The binder covers a mostly helical patch on an anti-sigma factor antagonist from Desulfovibrionaceae, where hydrophobic side chains lie among polar and charged ones.

The target, possibly one domain of the full protein: MELIVTTTGPVTVLKIDGRLDSGSSKELEDKVMGVVTGGATKVVMDFGGVDYINSSGLRVLLMAFQHLKRGGGMLHLCDIKDYMREVFEISGYNELFPIFPDQAQAVAGFKG

The starting binder, a nanobody: EVQLVESGGGLVQAGDSLRLSCTASGRTLNRKFVAWFRQAPGKEREFVSVILPKFGITDYADSVRGRFSISADSAKNTVYLQMNSLKPEDTAVYYCAVLTGFLFLPLLLEELGTHWGQGTQVTVSS

Co-folded model of the target and the binder:
């Protein structure tokens, strides 16, 4: 799993490339918690490079959401492939996280 | 409405195996998170394992990881829990549940609109 962290204004963008399994999900968890504890409140996760997610990966997203919400922040998701979209819909995540087609729209979504 | 029937419980010796079954009527389980929970006398109901059958997505409580295996047969609308290397600590009533989402984890388990079966007793003697 490759993880690229960038900043666009007040927004932190995490681009994920590869599979989210038990091992790589721990790596993602550590990075996200580092970003959130470092003060980030507006976070975008880009799933364009993600072909697989297991329950460990789904749990990380939930933990990130809970931490950001406690800090008055928000987690936006983007670029989710069709297969992954169905998993998110069944998980109820489409009702929990704002989901956008791409990074630009996910970043713009914080202007509300 | 979904109806869940658990079966396969019984009295066994430590080290033995059992396979629990959870069969649904009224709705297919293929696109649902289906979980096993257990409740020992005097304890709170605890998560054991979960599966999303269509995608083969699974998870296990740490106390059973490596000993228990969850699987599904979508043609029979049935989820199985294979329990190996059973210990007296595994003694409990085991419940099958259909979850309305992935928020079954310890933080938010009771807030889900969950459909439960009636339970099946597993007793492991030393």
């Amino acid at each position: 799993m490759e993880l690229i962290v960038t900043t666009t204004g007040p927004v932190t963008v995490l681009k994920i490339d590869g599979r989210l399994d038990s091992g790589s999900s721990k790596e993602l968890e550590d990075k996200v918690m580092g970003v959130v504890t470092g003060g980030a409140t507006k976070v975008v996760m880009d799933f364009g490079g993600v072909d697989y997610i297991n329950s460990s990966g789904l749990r990380v997203l939930l933990m990130a959401f809970q931490h950001l919400k406690r800090g008055g922040g928000m987690l936006h998701l983007c670029d989710i492939k069709d297969y992954m979209r169905e998993v998110f819909e069944i998980s109820g995540y489409n009702e929990l996280f704002p989901i956008f087609p791409d990074q630009a729209q996910a970043v713009a979504g914080f202007k509300g | 409405e979904v109806q869940l029937v658990e079966s396969g419980g019984g009295l066994v010796q430590a080290g033995d195996s059992l396979r629990l079954s959870c069969t649904a009527s009224g709705r297919t389980l293929n696109r649902k998170f289906v979980a096993w929970f257990r409740q020992a006398p005097g304890k709170e109901r605890e998560f054991v394992s979960v599966i999303l059958p269509k995608f083969g997505i699974t998870d296990y409580a740490d106390s059973v990881r490596g000993r228990f295996s969850i699987s599904a047969d979508s043609a029979k609308n049935t989820v199985y829990l294979q329990m190996n290397s059973l210990k007296p600590e595994d003694t409990a009533v085991y419940y099958c549940a259909v979850l309305t989402g992935f928020l079954f984890l310890p933080l938010l388990l009771e807030e889900l609109g969950t459909h439960w079966g009636q339970g099946t007793q597993v007793t492991v003697s030393s």

All structures and outcomes here are computed, with no experimental check. Numbering runs sequentially along each chain, not by an antibody scheme. Edited residues are the binder's and their contacts are the target's. Each trial builds on, and is compared with, the best design so far.

## An edit in each loop

Does Phe33Asn + Lys54Arg + Phe102Ile strengthen the binder's hold? Phe33 rests on Ile90 and Ser91, Lys54 forms a salt bridge with Glu86, and Phe102 touches Ser55, Leu58, Arg59 and Ser91.

No, predicted binding gets much weaker, and no reliable pose emerges. Removing two aromatic rings may cost too much buried surface, though no single edit can be blamed.

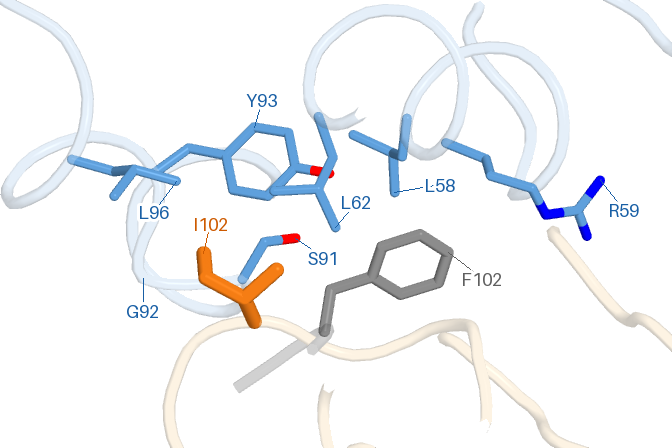
Phe102Ile overlaid on the earlier pose near Leu58, Arg59 and Ser91, with the old side chain gray, the new one orange and target residues blue. Throughout, dashed lines are the polar contacts of just the one model drawn; the text goes by what most predictions agree on, which may be fewer bonds.

## Glutamine at 33

How does Phe33Gln look for binding, replacing the ring against Ile90 and Ser91?

Unremarkable: predicted binding is about unchanged, and the edit is dropped. The pose shifts and Gln33 hydrogen-bonds to the backbone of both residues, perhaps offsetting the lost packing.

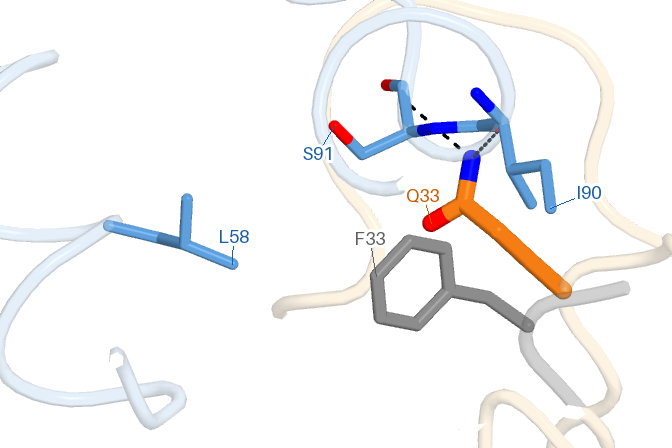
Phe33Gln beside Leu58, Ile90 and Ser91.

## Histidine, alanine and isoleucine

Does Lys54His + Gly101Ala + Leu105Ile tighten or loosen the modelled complex? Lys54 pairs with Glu86, Gly101 grazes Ile90 and Ser91, and Leu105 leans on Arg59.

It loosens the complex, leaving the pose uncertain. Histidine is shorter than lysine and mostly uncharged, so a lost salt bridge may contribute.

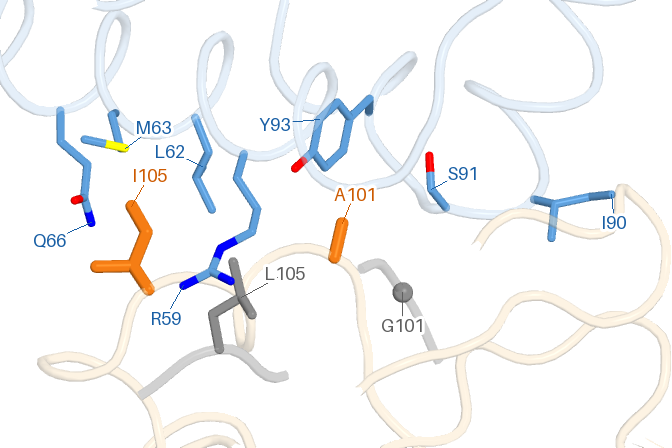
Leu105Ile and Gly101Ala with Arg59, Leu62, Ile90 and Ser91.

## Proline in CDR3

Is Phe102Pro likely to gain or lose affinity? Besides packing on Ser55, Leu58 and Arg59, Phe102 shares a backbone hydrogen bond with Ser91.

It is likely to lose affinity, and the model cannot place it confidently. Proline lacks both the aromatic ring and a backbone NH, either of which may matter in this pose.

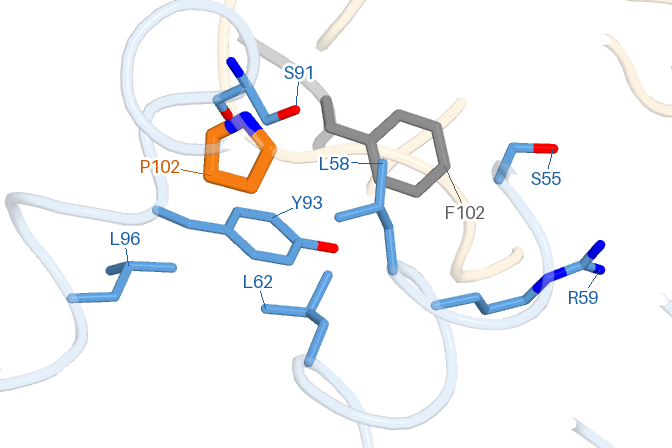
Phe102Pro near Ser55, Leu58, Arg59 and Ser91.

## Methionine at 57

Does Ile57Met disrupt association? Ile57, in CDR2, sits against Asn54, Ser55 and Val87.

No, predicted association improves, and this becomes the best design so far. Met57 keeps Asn54 and Val87. Elsewhere, the binder's Asp59 and Arg65 gain hydrogen bonds to Ser22, Asp59 loses its salt bridge, and Phe102 trades Ser55 and Leu58 for Leu96. A flexible, unbranched side chain may let the interface settle differently.

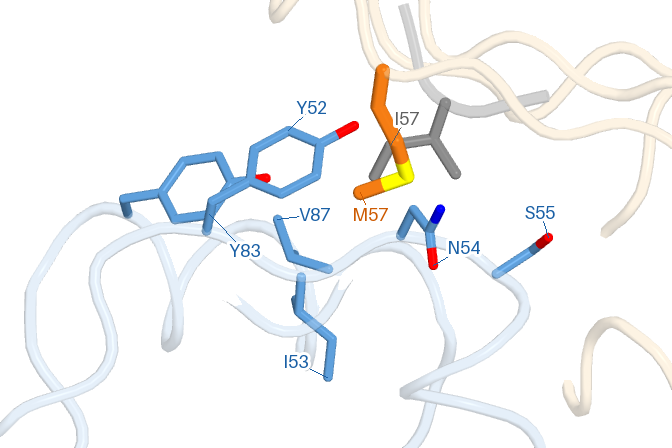
Ile57Met among Ile53, Asn54, Ser55 and Val87.

## Arginine, glutamine and isoleucine

Does Met57Arg + Leu103Gln + Leu105Ile strengthen the hold? Met57 contacts Asn54 and Val87, Leu103 brushes Leu62, Ser91 and Tyr93, and Leu105 rests on Leu62.

No, predicted binding weakens sharply, with no dependable pose. A charge beside the hydrophobic Val87 is one plausible cause among the three edits.

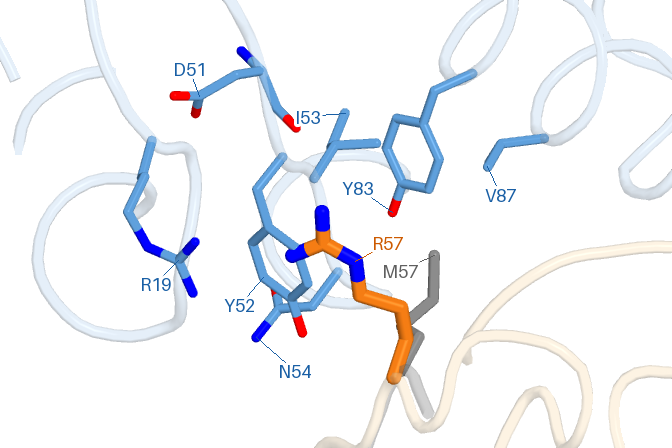
Met57Arg overlaid on the earlier pose near Asn54, Tyr83 and Val87.

## A hydroxyl at 55

How does Phe55Tyr look for binding? The binder's Phe55 lies against Tyr83, Glu86 and Val87.

Poor; modelled binding deteriorates. Tyr55 hydrogen-bonds to Glu86 but leaves Val87, and the binder's Lys54 stops packing on Glu86. The new bond apparently does not repay the lost packing.

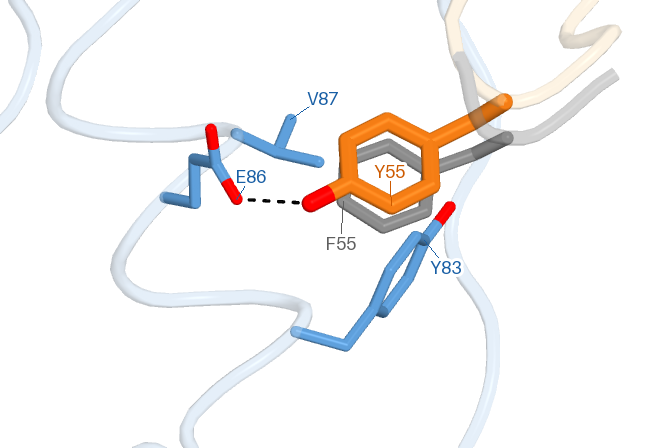
Phe55Tyr against Tyr83, Glu86 and Val87.

## Proline alongside Met57

With Met57 present and Phe102 resting on Leu96, does Phe102Pro tighten or loosen the complex?

Neither; the modelled complex is about as stable, and the edit is left out. Pro102 contacts Leu62 and Tyr93. The phenylalanine had already left Ser55 and Leu58, so there may be less to lose than before.

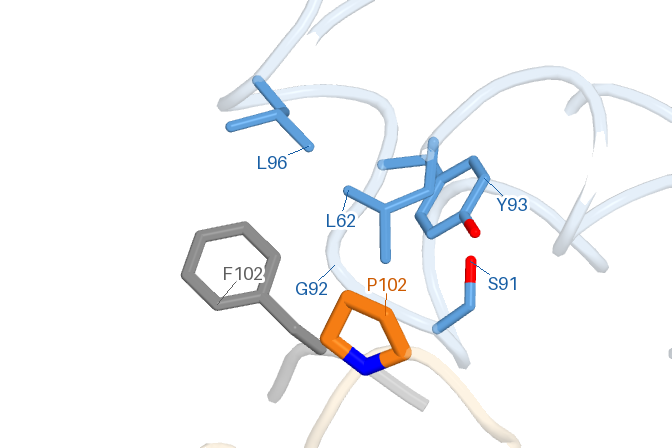
Phe102Pro near Leu62, Tyr93 and Leu96.

## Glutamine alongside Met57

Is Phe33Gln likely to gain or lose affinity now that Phe33 touches Leu58 as well as Ile90 and Ser91?

It is likely to lose affinity. Gln33 again bonds to the backbone of Ile90 and Ser91 but misses Leu58, while the binder's Asp59 loses hydrogen bonds to Ser22 and Ser55. Here the new bonds seem insufficient compensation.

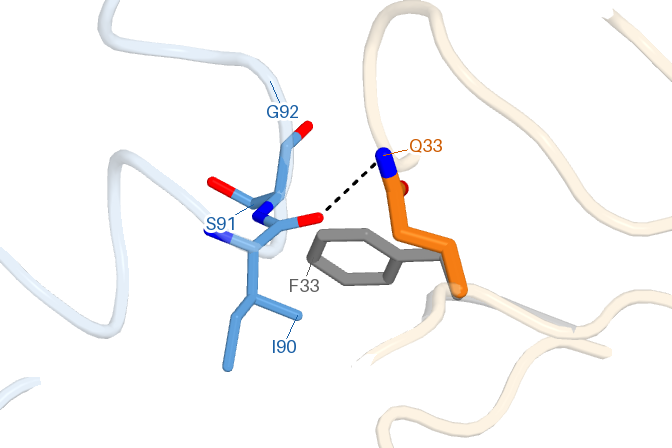
Phe33Gln near Ile90, Ser91 and Gly92, with the old binder overlaid on the new pose.

## Glutamine, proline and alanine

Does Phe33Gln + Phe102Pro + Gly113Ala disrupt association? Phe33 covers Leu58, Ile90 and Ser91, Phe102 meets Leu96, and Gly113 has no lasting contact.

No, association is predicted to improve, and all three edits are carried forward. Gln33 makes its backbone bonds, Pro102 fits against Gly92, Tyr93 and Leu96, and Ala113 stays off the interface. The binder's Leu52 also gains Ser91, and Met57 gains Leu58. Neither Gln33 nor Pro102 helps alone, so they may cooperate, or Ala113 may act indirectly.

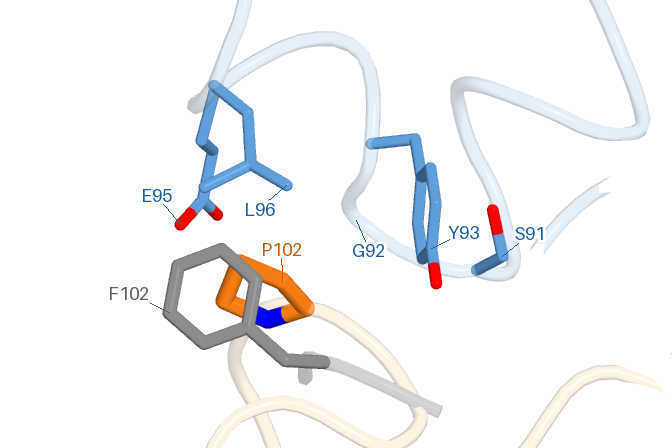
Phe102Pro beside Gly92, Tyr93 and Leu96.

## Alanine at 58

Does Thr58Ala strengthen the hold? The binder's Thr58 hydrogen-bonds to Arg59 through its backbone.

Yes, predicted binding strengthens, and the edit is kept. Ala58's backbone bonds to Ser55 instead, and the binder's Asp59 regains its own bond to that serine. The smaller side chain probably acts indirectly, by adjusting how CDR2 sits.

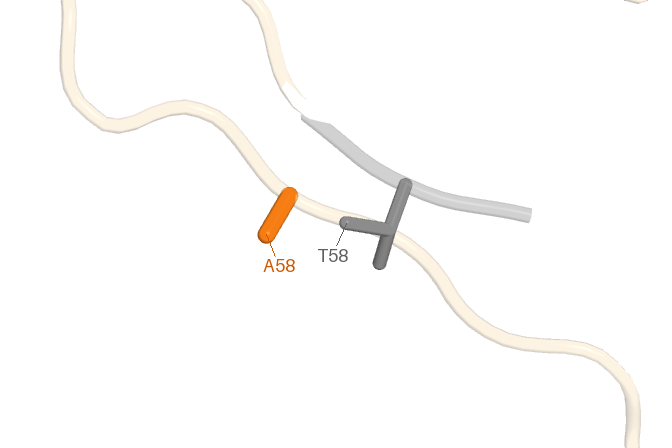
Thr58Ala, with no target residue close enough to draw.

## An amide at 59

How does Asp59Gln look for binding? The binder's Asp59 hydrogen-bonds to Ser55 and forms a salt bridge with the target's Arg59.

Very poor; predicted binding falls steeply. Gln59 retains only a hydrogen bond to Arg59, and the binder's Met57 loses Ile53. A longer, neutral side chain seems unable to serve both serine and arginine.

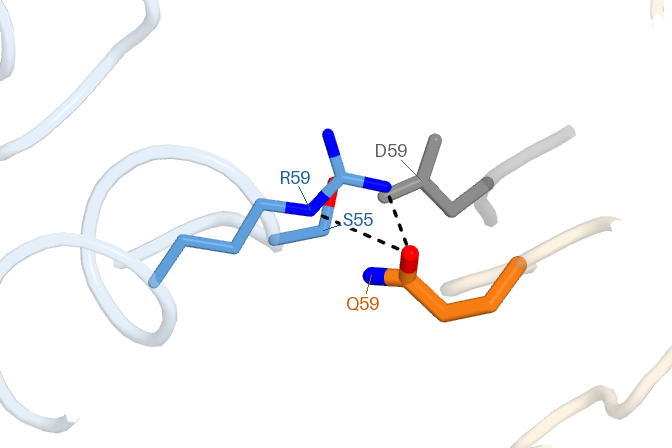
Asp59Gln facing the target's Ser55 and Arg59.

## Serine, alanine and arginine

Does Lys32Ser + Pro102Ala + Leu103Arg tighten or loosen the modelled complex? Lys32 skims Ile90, Pro102 sits on Tyr93 and Leu96, and Leu103's backbone bonds to Ser91 and Tyr93.

It loosens the complex greatly. Ser32 makes no stable contact, and Ala102 only grazes Ser91 and Gly92. Arg103 takes over Tyr93 and Leu96, while the binder's Phe104 inherits the Ser91 bond. CDR3 appears to slip by one residue, putting a charge on a hydrophobic patch.

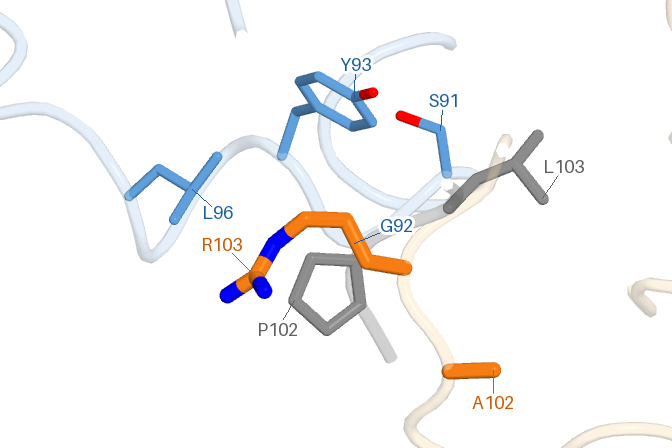
Leu103Arg and Pro102Ala near Ser91, Tyr93 and Leu96.

## Tryptophan and two amides

Is Arg31Trp + Lys54Asn + Met57Gln likely to gain or lose affinity? Arg31 pairs with Glu86 and Glu89, Lys54 with Glu86, and Met57 lies along Ile53, Asn54, Ser55 and Leu58.

It is likely to lose a great deal, and no convincing pose remains. Both positive partners of the glutamates disappear and position 57 turns polar; either change could be responsible.

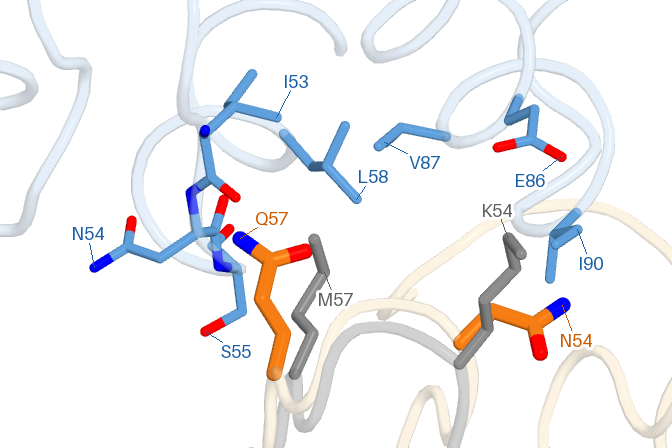
Met57Gln and Lys54Asn overlaid on the earlier pose near Ile53, Leu58 and Glu86.

## Resizing CDR2 side chains

Does Leu52Val + Met57Tyr + Ala58Leu disrupt association? Leu52 covers Ile90 and Ser91, Met57 spans Ile53 to Ser55 and Leu58, and Ala58's backbone bonds to Ser55.

Yes, predicted association suffers badly, and the pose is unresolved. Shortening one side chain while enlarging two may spoil a close fit.

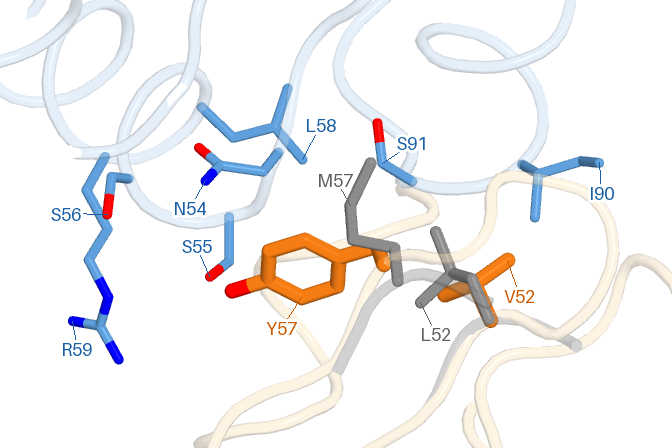
Met57Tyr and Leu52Val overlaid on the earlier pose near Ser55, Leu58 and Ile90.

## Proline in CDR2

Does Leu52Pro strengthen the hold, replacing the leucine against Ile90 and Ser91?

No, predicted binding is far weaker, without a trustworthy pose. Proline may both shorten the reach to Ile90 and distort the loop.

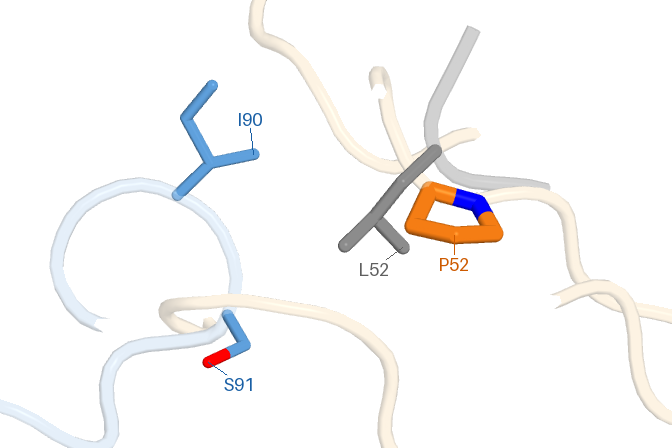
Leu52Pro overlaid on the earlier pose beside Ile90 and Ser91.

## What this target wants

The best design overall carries Phe33Gln + Ile57Met + Thr58Ala + Phe102Pro + Gly113Ala and is predicted to bind far better than the start, with a confidently modelled interface.

Its sequence: EVQLVESGGGLVQAGDSLRLSCTASGRTLNRKQVAWFRQAPGKEREFVSVILPKFGMADYADSVRGRFSISADSAKNTVYLQMNSLKPEDTAVYYCAVLTGPLFLPLLLEELATHWGQGTQVTVSS

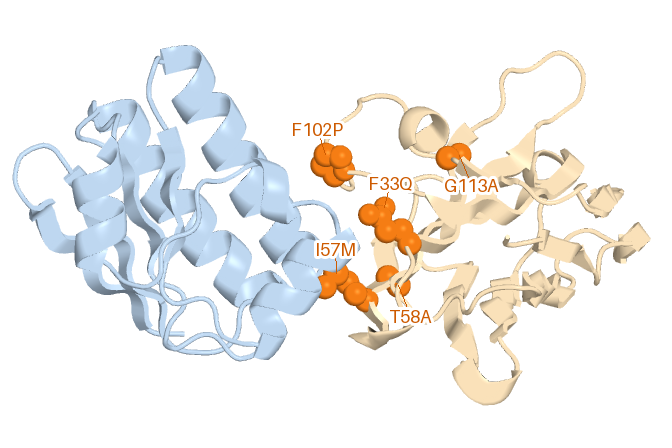
The final complex, with the target pale blue, the binder pale orange and changed side chains as orange spheres.

The predictions favor hydrophobic packing flanked by complementary charges. The binder's Leu52 covers Ile90 and Ser91, Phe55 covers Tyr83 and Val87, and flexible Met57 reaches Ile53 and Leu58. Its positive Arg31 and Lys54 face the target's glutamates, though neither is tested alone. Its short, acidic Asp59 engages the target's Ser55 and Arg59, next to a small alanine at 58.

Around the target's Ile90 to Leu96, they favor backbone hydrogen bonds from the binder's Gln33 and Leu103, with Pro102 on Tyr93 and Leu96. Gln33 and Pro102 pay off only when introduced together with Ala113, in a binder that already has Met57.

The clearest changes to avoid, by these predictions, are proline at binder position 52, tyrosine at 55 and glutamine at 59. Variants that remove the positive charge at 54, put a polar residue at 57 or replace Leu103 also fare poorly, although each carries other edits too.